# Designing a nanobody against the tube protein Hcp

The target is the type VI secretion system tube protein Hcp from a Betaproteobacteria bacterium.

Target sequence: MATDIFLKIDGMKGEATDVNHKDEVELLGWSWGVSEALISSGAGGIVGGTPKIGNFVVSKHLDKASPRLLEACLTAKHINEVVLTQRRAAGGKFSFLTITLKDVLISSLGDSDTGADPRPTENVAFVFSKVIYEYVPQKPSGQPDTPLLLRWDVKTNKKFRGSIQ

Starting nanobody, which serves as the first template: QVQLQESGGGLVQAGGSLRLSCAASGSSIRDMNVGWYRQAPGKQRELVAHSLISGFIIYADSVKGRFTISRDNAKNTVYLQMNSLKPEDTAVYYCNAIADEEGTGNEKYWGQGTQVTVSS

In silico complex, binder last:
Amino acid sequence: MATDIFLKIDGMKGEATDVNHKDEVELLGWSWGVSEALISSGAGGIVGGTPKIGNFVVSKHLDKASPRLLEACLTAKHINEVVLTQRRAAGGKFSFLTITLKDVLISSLGDSDTGADPRPTENVAFVFSKVIYEYVPQKPSGQPDTPLLLRWDVKTNKKFRGSIQ
Amino acid sequence: QVQLQESGGGLVQAGGSLRLSCAASGSSIRDMNVGWYRQAPGKQRELVAHSLISGFIIYADSVKGRFTISRDNAKNTVYLQMNSLKPEDTAVYYCNAIADEEGTGNEKYWGQGTQVTVSS
Repeated sequence: MATDIFLKIDGMKGEATDVNHKDEVELLGWSWGVSEALISSGAGGIVGGTPKIGNFVVSKHLDKASPRLLEACLTAKHINEVVLTQRRAAGGKFSFLTITLKDVLISSLGDSDTGADPRPTENVAFVFSKVIYEYVPQKPSGQPDTPLLLRWDVKTNKKFRGSIQ
Repeated sequence: QVQLQESGGGLVQAGGSLRLSCAASGSSIRDMNVGWYRQAPGKQRELVAHSLISGFIIYADSVKGRFTISRDNAKNTVYLQMNSLKPEDTAVYYCNAIADEEGTGNEKYWGQGTQVTVSS
């Protein structure tokens, strides 16, 4: 299934022309994960350890945000917010996933060109202090269902509340 | 405990407009997904619009282009501007908030509802 993926990066403009995502960065893909170190107890049970939060990695074509992203990586520049939005298809569709990253730094940026694409490909990894994960289910009718939400603070390993920052 | 109170419903002719308000207390709306649902007699409650914490907004297809949801974080209030109203928009409109609560996960909070009636 084809999807549209957009990334809004505070202080940086991409080249998206979508009416709802103008000047955002168009992504080719993204990857993010978390893991939990589980420990066996002396009684044979399993208990949780500390969660390990992976970097948020995106793939994109080179665009006008690329020099700003490179500079941000080189200088460890603080970015207030980065928002990923993903929808199943263009026109008439709703976004089923929104991931908001707060207090963001760029931990790596890599550019490459295979020669098969008119623009180079760029991978960018983000580290962050807070994440807001929002999922919108689809009803059998195709209409959106009630959103689901997680708000997690990486520094404290707890849910967070209150004003951002 | 989040409390929601709707206002602004009423009777309006087809093609008219109404603005619904939902005052929230007990928690800041900037920490919640907030939205509007509606329920016509004999039908299931359906989503009309939701405003995600991220700022992204969801509309049901039947209202897209005619209804606009917005927030005023300073007043802790959610609005639904309803334009070009049709008789099929007749329903009780409910304000909704979704909070990610410790221990229990997502909790849904509902207002009492406000009646919107659109005459032909």

The complexes here are modelled and the binding outcomes are predicted from those models; nothing has been measured.

1. Q: What happens with proline in place of Glu102? This CDR3 residue of the binder makes only slight contact with the target's Lys159. A: The swap is predicted to be neutral, and the template stays as it is. Pro102 lies lightly against the target's Lys159 and Arg161. With so little contact before or after, there is probably not much here to lose.

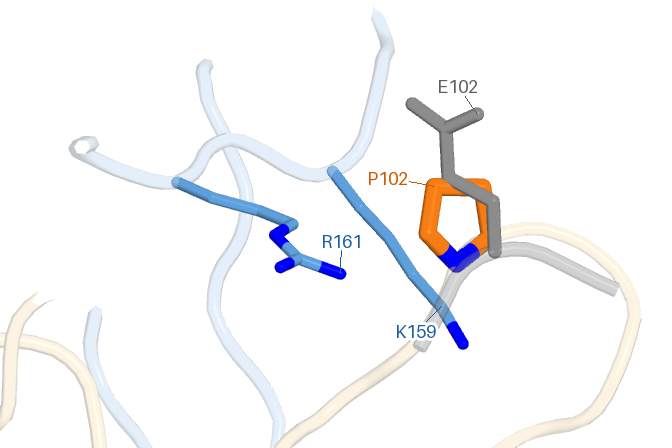
Proline (orange) in place of the binder's Glu102 (gray), with the target's Lys159 and Arg161 in blue. Throughout, dashed lines are the polar contacts of just the one model drawn; a bond that most other predictions lack is treated as absent in the text.

2. Q: Can lysine take the place of Ile53? This CDR2 side chain packs against the target's Ile132, Leu149 and Arg151, while its backbone hydrogen-bonds to Glu134. A: Computed binding goes down sharply, so the template keeps Ile53. The model finds no placement of this mutant it can trust, and no new contacts can be read. A likely reason is that a charged side chain fits poorly against the nonpolar Ile132 and Leu149.

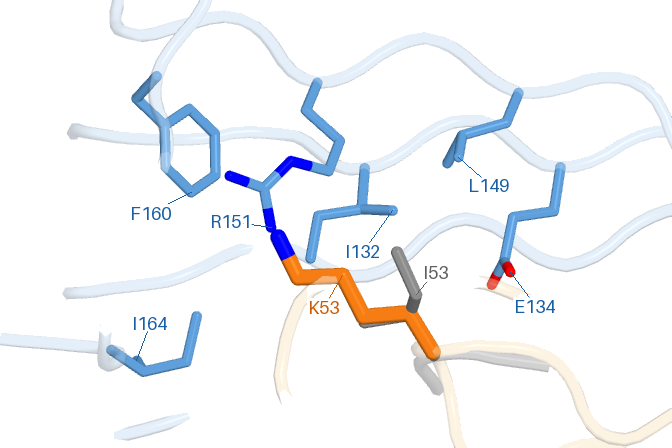
Lysine in place of the binder's Ile53, laid onto the earlier design's pose, with the target's Ile132, Glu134, Leu149, Arg151, Phe160 and Ile164.

3. Q: Does tryptophan in place of Tyr59 change anything? Tyr59, in CDR2, just grazes the target's Pro144. A: This mutant comes out level with the template, which is retained. Trp59 has no lasting contact with the target, so its larger ring system apparently finds nothing to pack against.

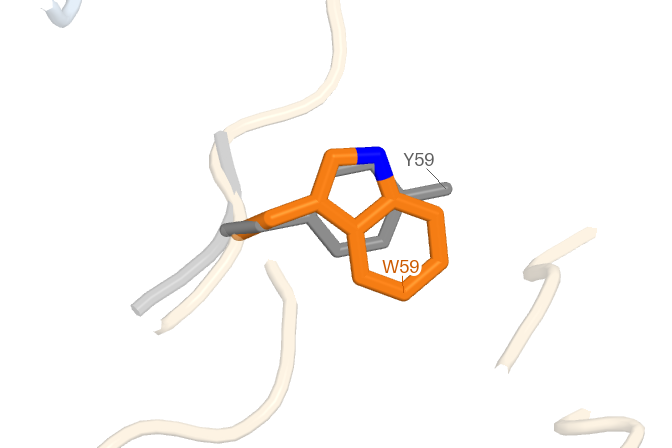
Tryptophan in place of the binder's Tyr59, with no target residue close enough to be drawn.

4. Q: What does tryptophan do in place of Ser27? This small CDR1 residue has no lasting contact with the target. A: Computed binding goes down, and Ser27 stays in the template. The mutant's pose is too uncertain to yield contacts. The old contacts don't explain the loss, though a large aromatic side chain may simply be too bulky here.

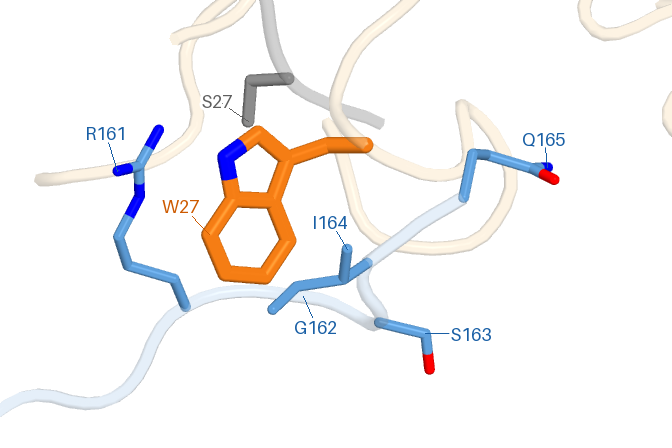
Tryptophan in place of the binder's Ser27, near the target's Arg161, Gly162, Ser163, Ile164 and Gln165.

5. Q: And a smaller change at the same CDR1 position, asparagine in place of Ser27, which touches nothing steadily? A: The swap is predicted to be neutral; the template is unchanged. Asn27 makes no lasting contact either. Elsewhere, the binder's Asp61 gains packing and a salt bridge with the target's Lys93, while Ile53 loses its packing on Ile132. These shifts bring no clear net effect.

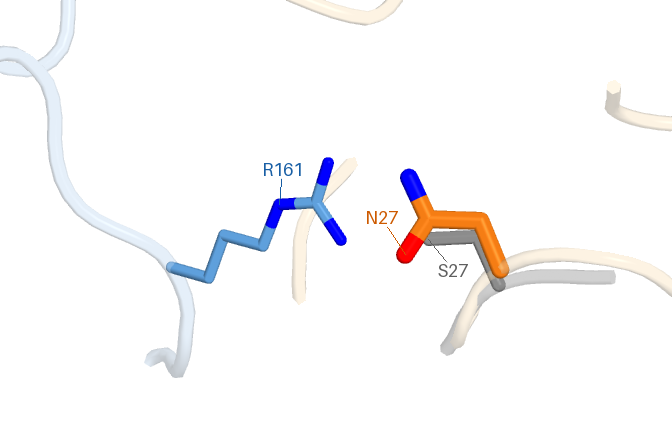
Asparagine in place of the binder's Ser27, with the target's Arg161.

6. Q: Is lysine in place of Arg30 a fair exchange? Arg30, in CDR1, brushes the target's Arg151 and Ser163. A: Binding is computed to be about the same, so Arg30 remains. Lys30 loses even those light touches. The positive charge is kept, and the lost contacts were probably too weak to matter.

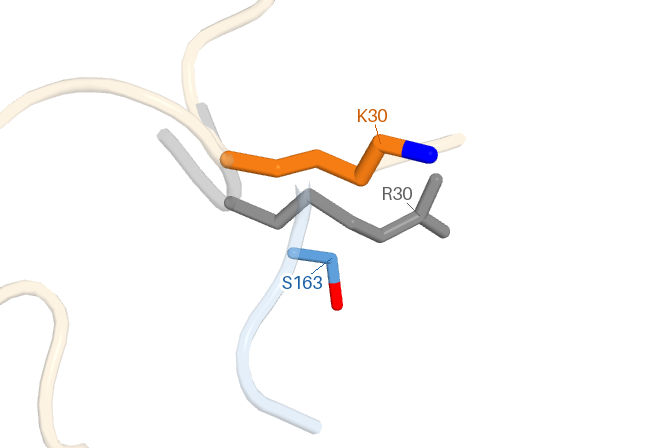
Lysine in place of the binder's Arg30, with the target's Ser163.

7. Q: Can glutamate do the work of Asp100? In CDR3, Asp100 packs on the target's Leu149, Leu150 and Lys159, forms a salt bridge with Lys159, and hydrogen-bonds through its side chain to the backbone of Arg151. A: The prediction is strongly deleterious, and Asp100 stays. No dependable pose emerges for the mutant. Since the charge is the same, the longer side chain is the likelier problem.

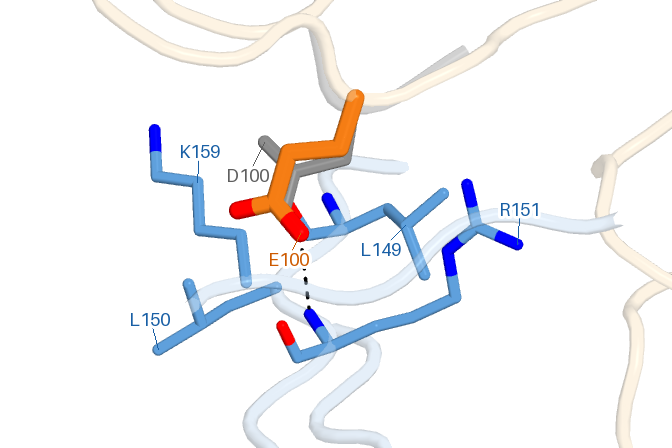
Glutamate in place of the binder's Asp100, with the target's Leu149, Leu150, Arg151 and Lys159.

8. Q: What follows from threonine in place of Asp31? This CDR1 residue packs on the target's Arg151 and Gly162, with a salt bridge to Arg151 and a side-chain hydrogen bond to the backbone of Gly162. A: Computed binding goes down, so the template keeps Asp31. The modelled pose is too unsure to show what Thr31 touches. Threonine cannot form the salt bridge, and its small side chain may offer too little in return.

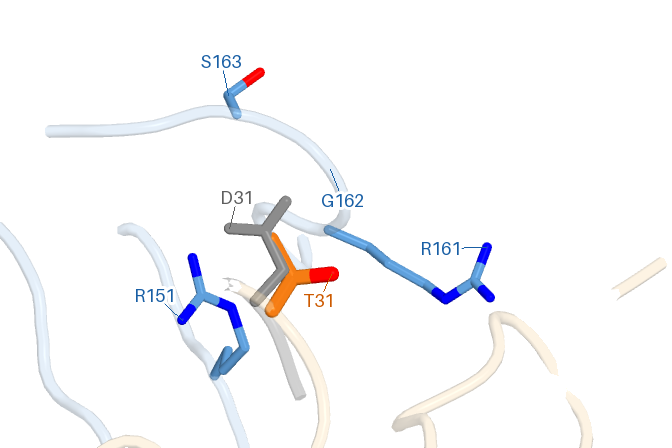
Threonine in place of the binder's Asp31, with the target's Arg151, Arg161, Gly162 and Ser163.

9. Q: What if tyrosine goes in place of Asp31, giving up that same salt bridge to the target's Arg151 and hydrogen bond to Gly162? A: Computed binding goes up, and Tyr31 joins the template. It packs on the target's Ile132, Phe160 and Gly162, and its backbone hydrogen-bonds to Arg151. The binder's Asn33 also gains packing on Pro147, and Ile53 on Glu134, while Ile98 loses Thr146 and Arg30 comes near the like-charged Lys102. The aromatic ring's packing probably more than repays the lost charge pairing.

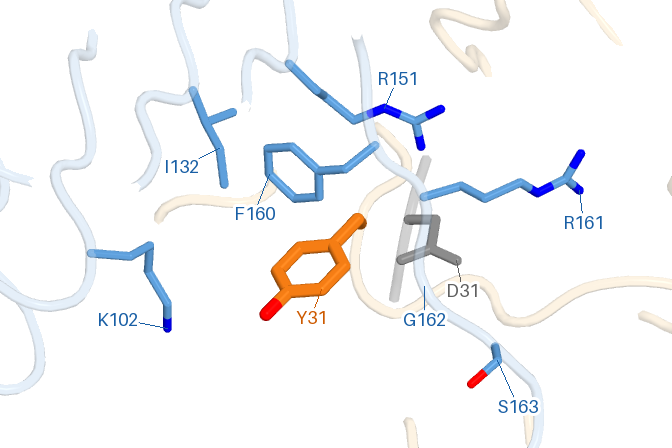
Tyrosine in place of the binder's Asp31, with the target's Lys102, Ile132, Arg151, Phe160, Arg161, Gly162 and Ser163.

10. Q: With Tyr31 in place, how does phenylalanine fare in place of Leu52? Leu52, in CDR2, packs on the target's Glu134 and Pro147. A: Computed binding falls steeply, and Leu52 is kept. The mutant has no reliable pose. Both side chains are nonpolar, so the size or shape of the ring is the more likely trouble.

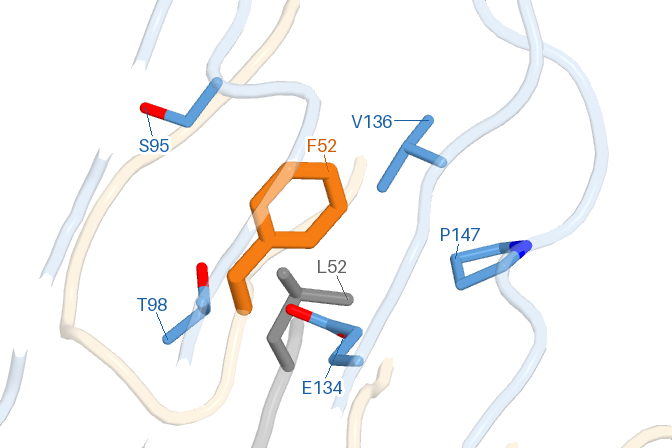
Phenylalanine in place of the binder's Leu52, with the target's Ser95, Thr98, Glu134, Val136 and Pro147.

11. Q: Can glycine stand in place of Ala99? This CDR3 residue has only faint contact with the target's Leu149 and Arg151. A: The swap is predicted to be highly deleterious; the template still has Ala99. The model again settles on no clear pose. Such faint contacts don't account for so large a drop, but glycine's extra backbone flexibility may unsettle the loop.

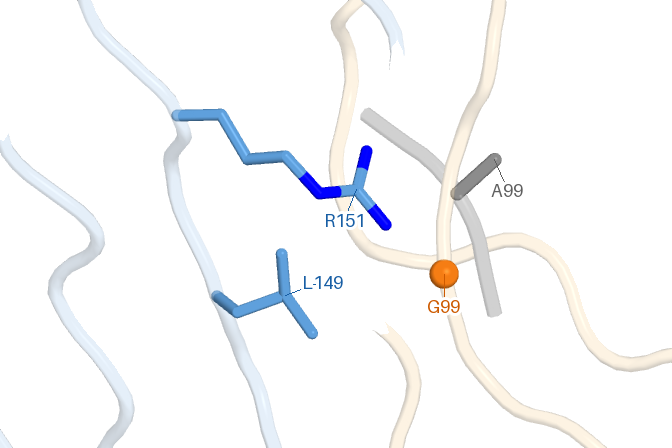
Glycine in place of the binder's Ala99, with the target's Leu149 and Arg151.

12. Q: What does isoleucine do in place of Asn33? In CDR1, Asn33 hydrogen-bonds to the target's Glu134 and packs on Pro147. A: The swap is predicted to be beneficial, and Ile33 enters the template beside Tyr31. It packs on the target's Glu134, Pro147 and Leu149. Elsewhere, Tyr31 gains Lys102 and Phe56 gains Phe94, while Tyr37 loses its hydrogen bond to Thr146. A nonpolar side chain suits Pro147 and Leu149, which likely outweighs the lost hydrogen bond.

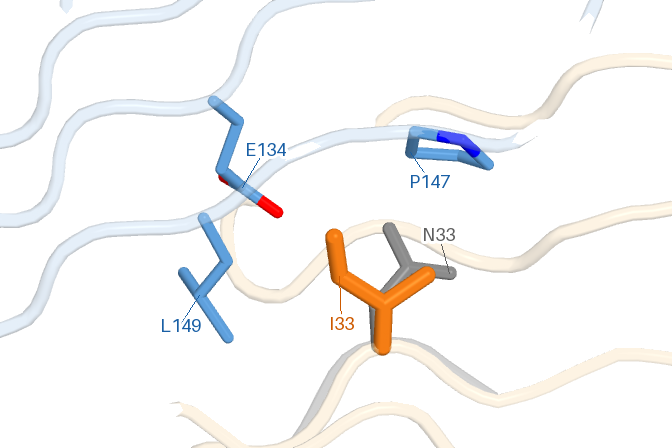
Isoleucine in place of the binder's Asn33, with the target's Glu134, Pro147 and Leu149.

13. Q: Would glutamine serve in place of Tyr31? The tyrosine now packs on the target's Lys102, Ile132, Phe160, Arg161 and Gly162, with its backbone bonded to Arg151. A: Computed binding goes down, so Tyr31 stays. Gln31 packs only on Arg151 and Gly162. Ser28 also loses Gly162 and Phe56 loses Phe94, though Tyr37 regains its hydrogen bond to Thr146. A polar side chain without a ring probably cannot replace the packing on Ile132 and Phe160.

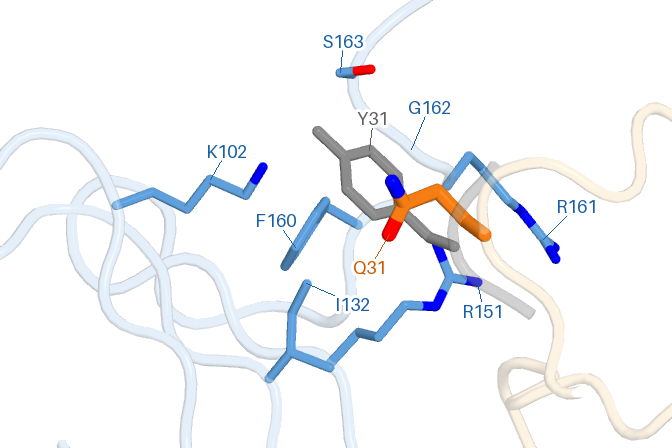
Glutamine in place of the binder's Tyr31, with the target's Lys102, Ile132, Arg151, Phe160, Arg161, Gly162 and Ser163.

14. Q: Does glutamate in place of Asp100 look different in this newer template? Asp100 packs on the target's Leu149, Leu150, Arg151 and Lys159, bridges to Lys159, and hydrogen-bonds with Arg151 through both backbone and side chain. A: It is still predicted to be deleterious, and Asp100 stays. This time the pose is readable: Glu100 keeps both hydrogen bonds and the salt bridge, and adds one with Arg161, but no longer packs on Leu149 or Arg151. Glu102 also loses its bond to the backbone of Lys159. The shorter acid seems to fit better.

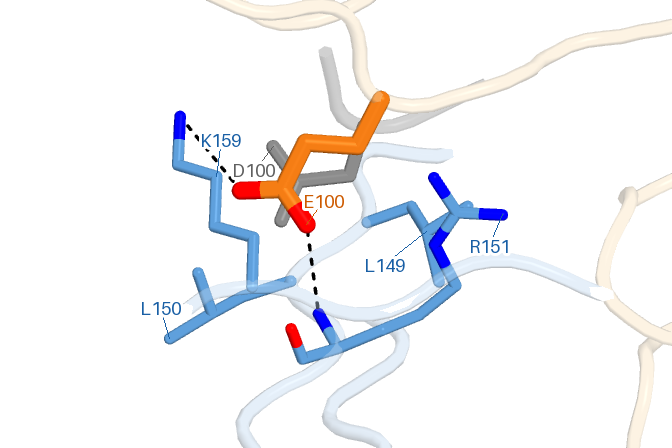
Glutamate in place of the binder's Asp100 in the newer template, with the target's Leu149, Leu150, Arg151 and Lys159.

15. Q: What about tryptophan in place of Glu102? In this template Glu102 packs on the target's Lys159 and its side chain hydrogen-bonds to that residue's backbone. A: Computed binding drops a long way, so Glu102 remains. Trp102 still packs on Lys159 but loses the hydrogen bond. Tyr31 loses Lys102 and Arg161, and Phe56 loses Phe94; Tyr37 regains Thr146 and Asn106 gains Leu148. Bulk is a plausible cause, since proline was tolerated here in the first template.

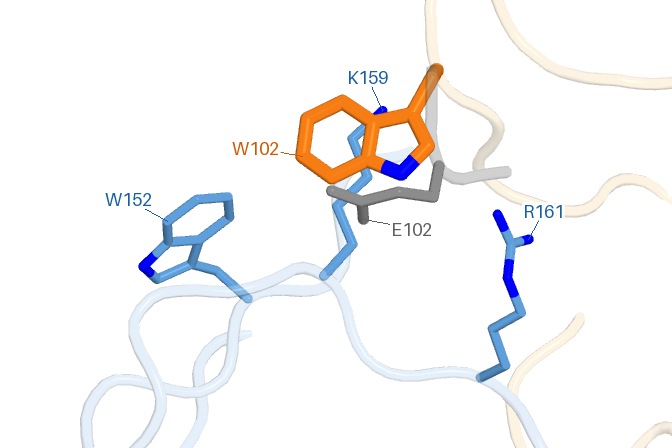
Tryptophan in place of the binder's Glu102, with the target's Trp152, Lys159 and Arg161.

16. Q: What if alanine goes in place of Phe56, a CDR2 residue that packs on the target's Phe94 and Ser95? A: Computed binding goes up, and Ala56 is carried forward with Tyr31 and Ile33. Ala56 itself only skims Ser95 and Thr98. Nearby, Ser54 gains a hydrogen bond to Thr98, and the side chain of Lys64 gains one to the backbone of Lys93, while Tyr31 loses Lys102 and Arg161. The smaller side chain may give its neighbours room, but the contacts don't settle the matter.

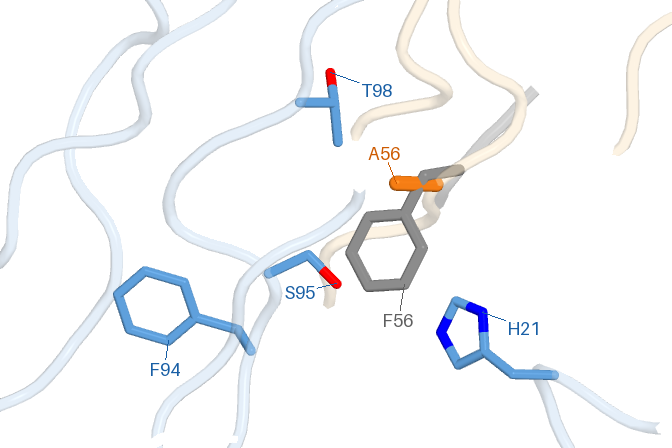
Alanine in place of the binder's Phe56, with the target's His21, Phe94, Ser95 and Thr98.

17. Q: Does lysine help in place of Ser27, which now lightly meets the target's Ile164? A: The swap is predicted to be neutral, leaving the template as it was. Lys27 lies near Arg161, a like charge that offers no obvious attraction. Ser28 loses its packing on Ser163, and Glu102 its packing on Lys159.

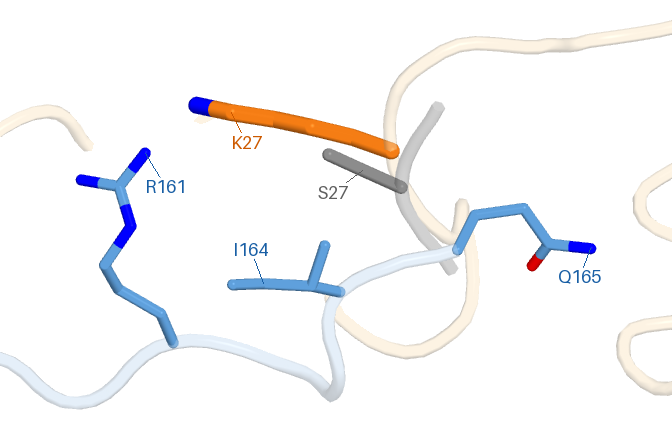
Lysine in place of the binder's Ser27, with the target's Arg161, Ile164 and Gln165.

18. Q: Can glycine replace Tyr59, whose only target contact is a light one with Pro144? A: Computed binding is essentially unchanged, and Tyr59 stays. Gly59 still grazes Pro144. Tyr31 regains Lys102, but Lys64 loses its bond to the backbone of Lys93. The tyrosine side chain seems to contribute little here.

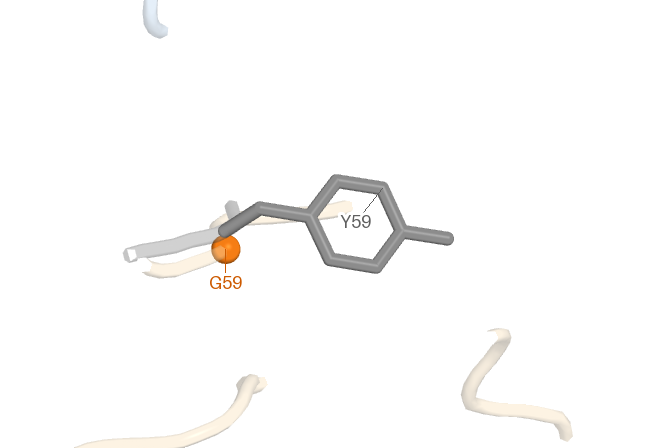
Glycine in place of the binder's Tyr59, with no target residue close enough to be drawn.

The best design is therefore the template with Tyr31, Ile33 and Ala56, predicted to bind far better than the starting nanobody.

Final nanobody: QVQLQESGGGLVQAGGSLRLSCAASGSSIRYMIVGWYRQAPGKQRELVAHSLISGAIIYADSVKGRFTISRDNAKNTVYLQMNSLKPEDTAVYYCNAIADEEGTGNEKYWGQGTQVTVSS

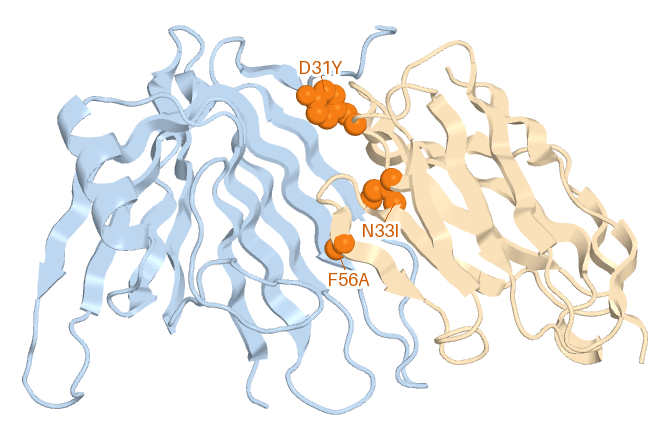
The whole final complex, with the target pale blue, the binder pale orange, and the side chains at positions 31, 33 and 56 as orange spheres.

What does this target want from a binder? The predictions favor a nonpolar centre. Ile33, Leu52 and Ile53 face the target's Ile132, Pro147 and Leu149; lysine at 53 and the larger phenylalanine at 52 are both predicted to be costly. At position 31, they favor an aromatic tyrosine that packs on Ile132 and Phe160, over aspartate, threonine or glutamine.

In CDR3, they favor a short acid at position 100, where Asp100 meets Lys159 and Arg151; glutamate does worse in both templates tried. Ala99 is best left alone, though its contacts don't say why. At position 56, small beats large in the one comparison made, for reasons that remain open.

Other positions are more forgiving. Position 59 accepts tryptophan or glycine, position 30 accepts lysine, and position 27 accepts asparagine or lysine, but not tryptophan. Bulk is also best avoided at position 102. Ser54, Ile58, Asp61 and Asn106 make contacts in the final model too, but no swap tests them, so their importance is still a guess.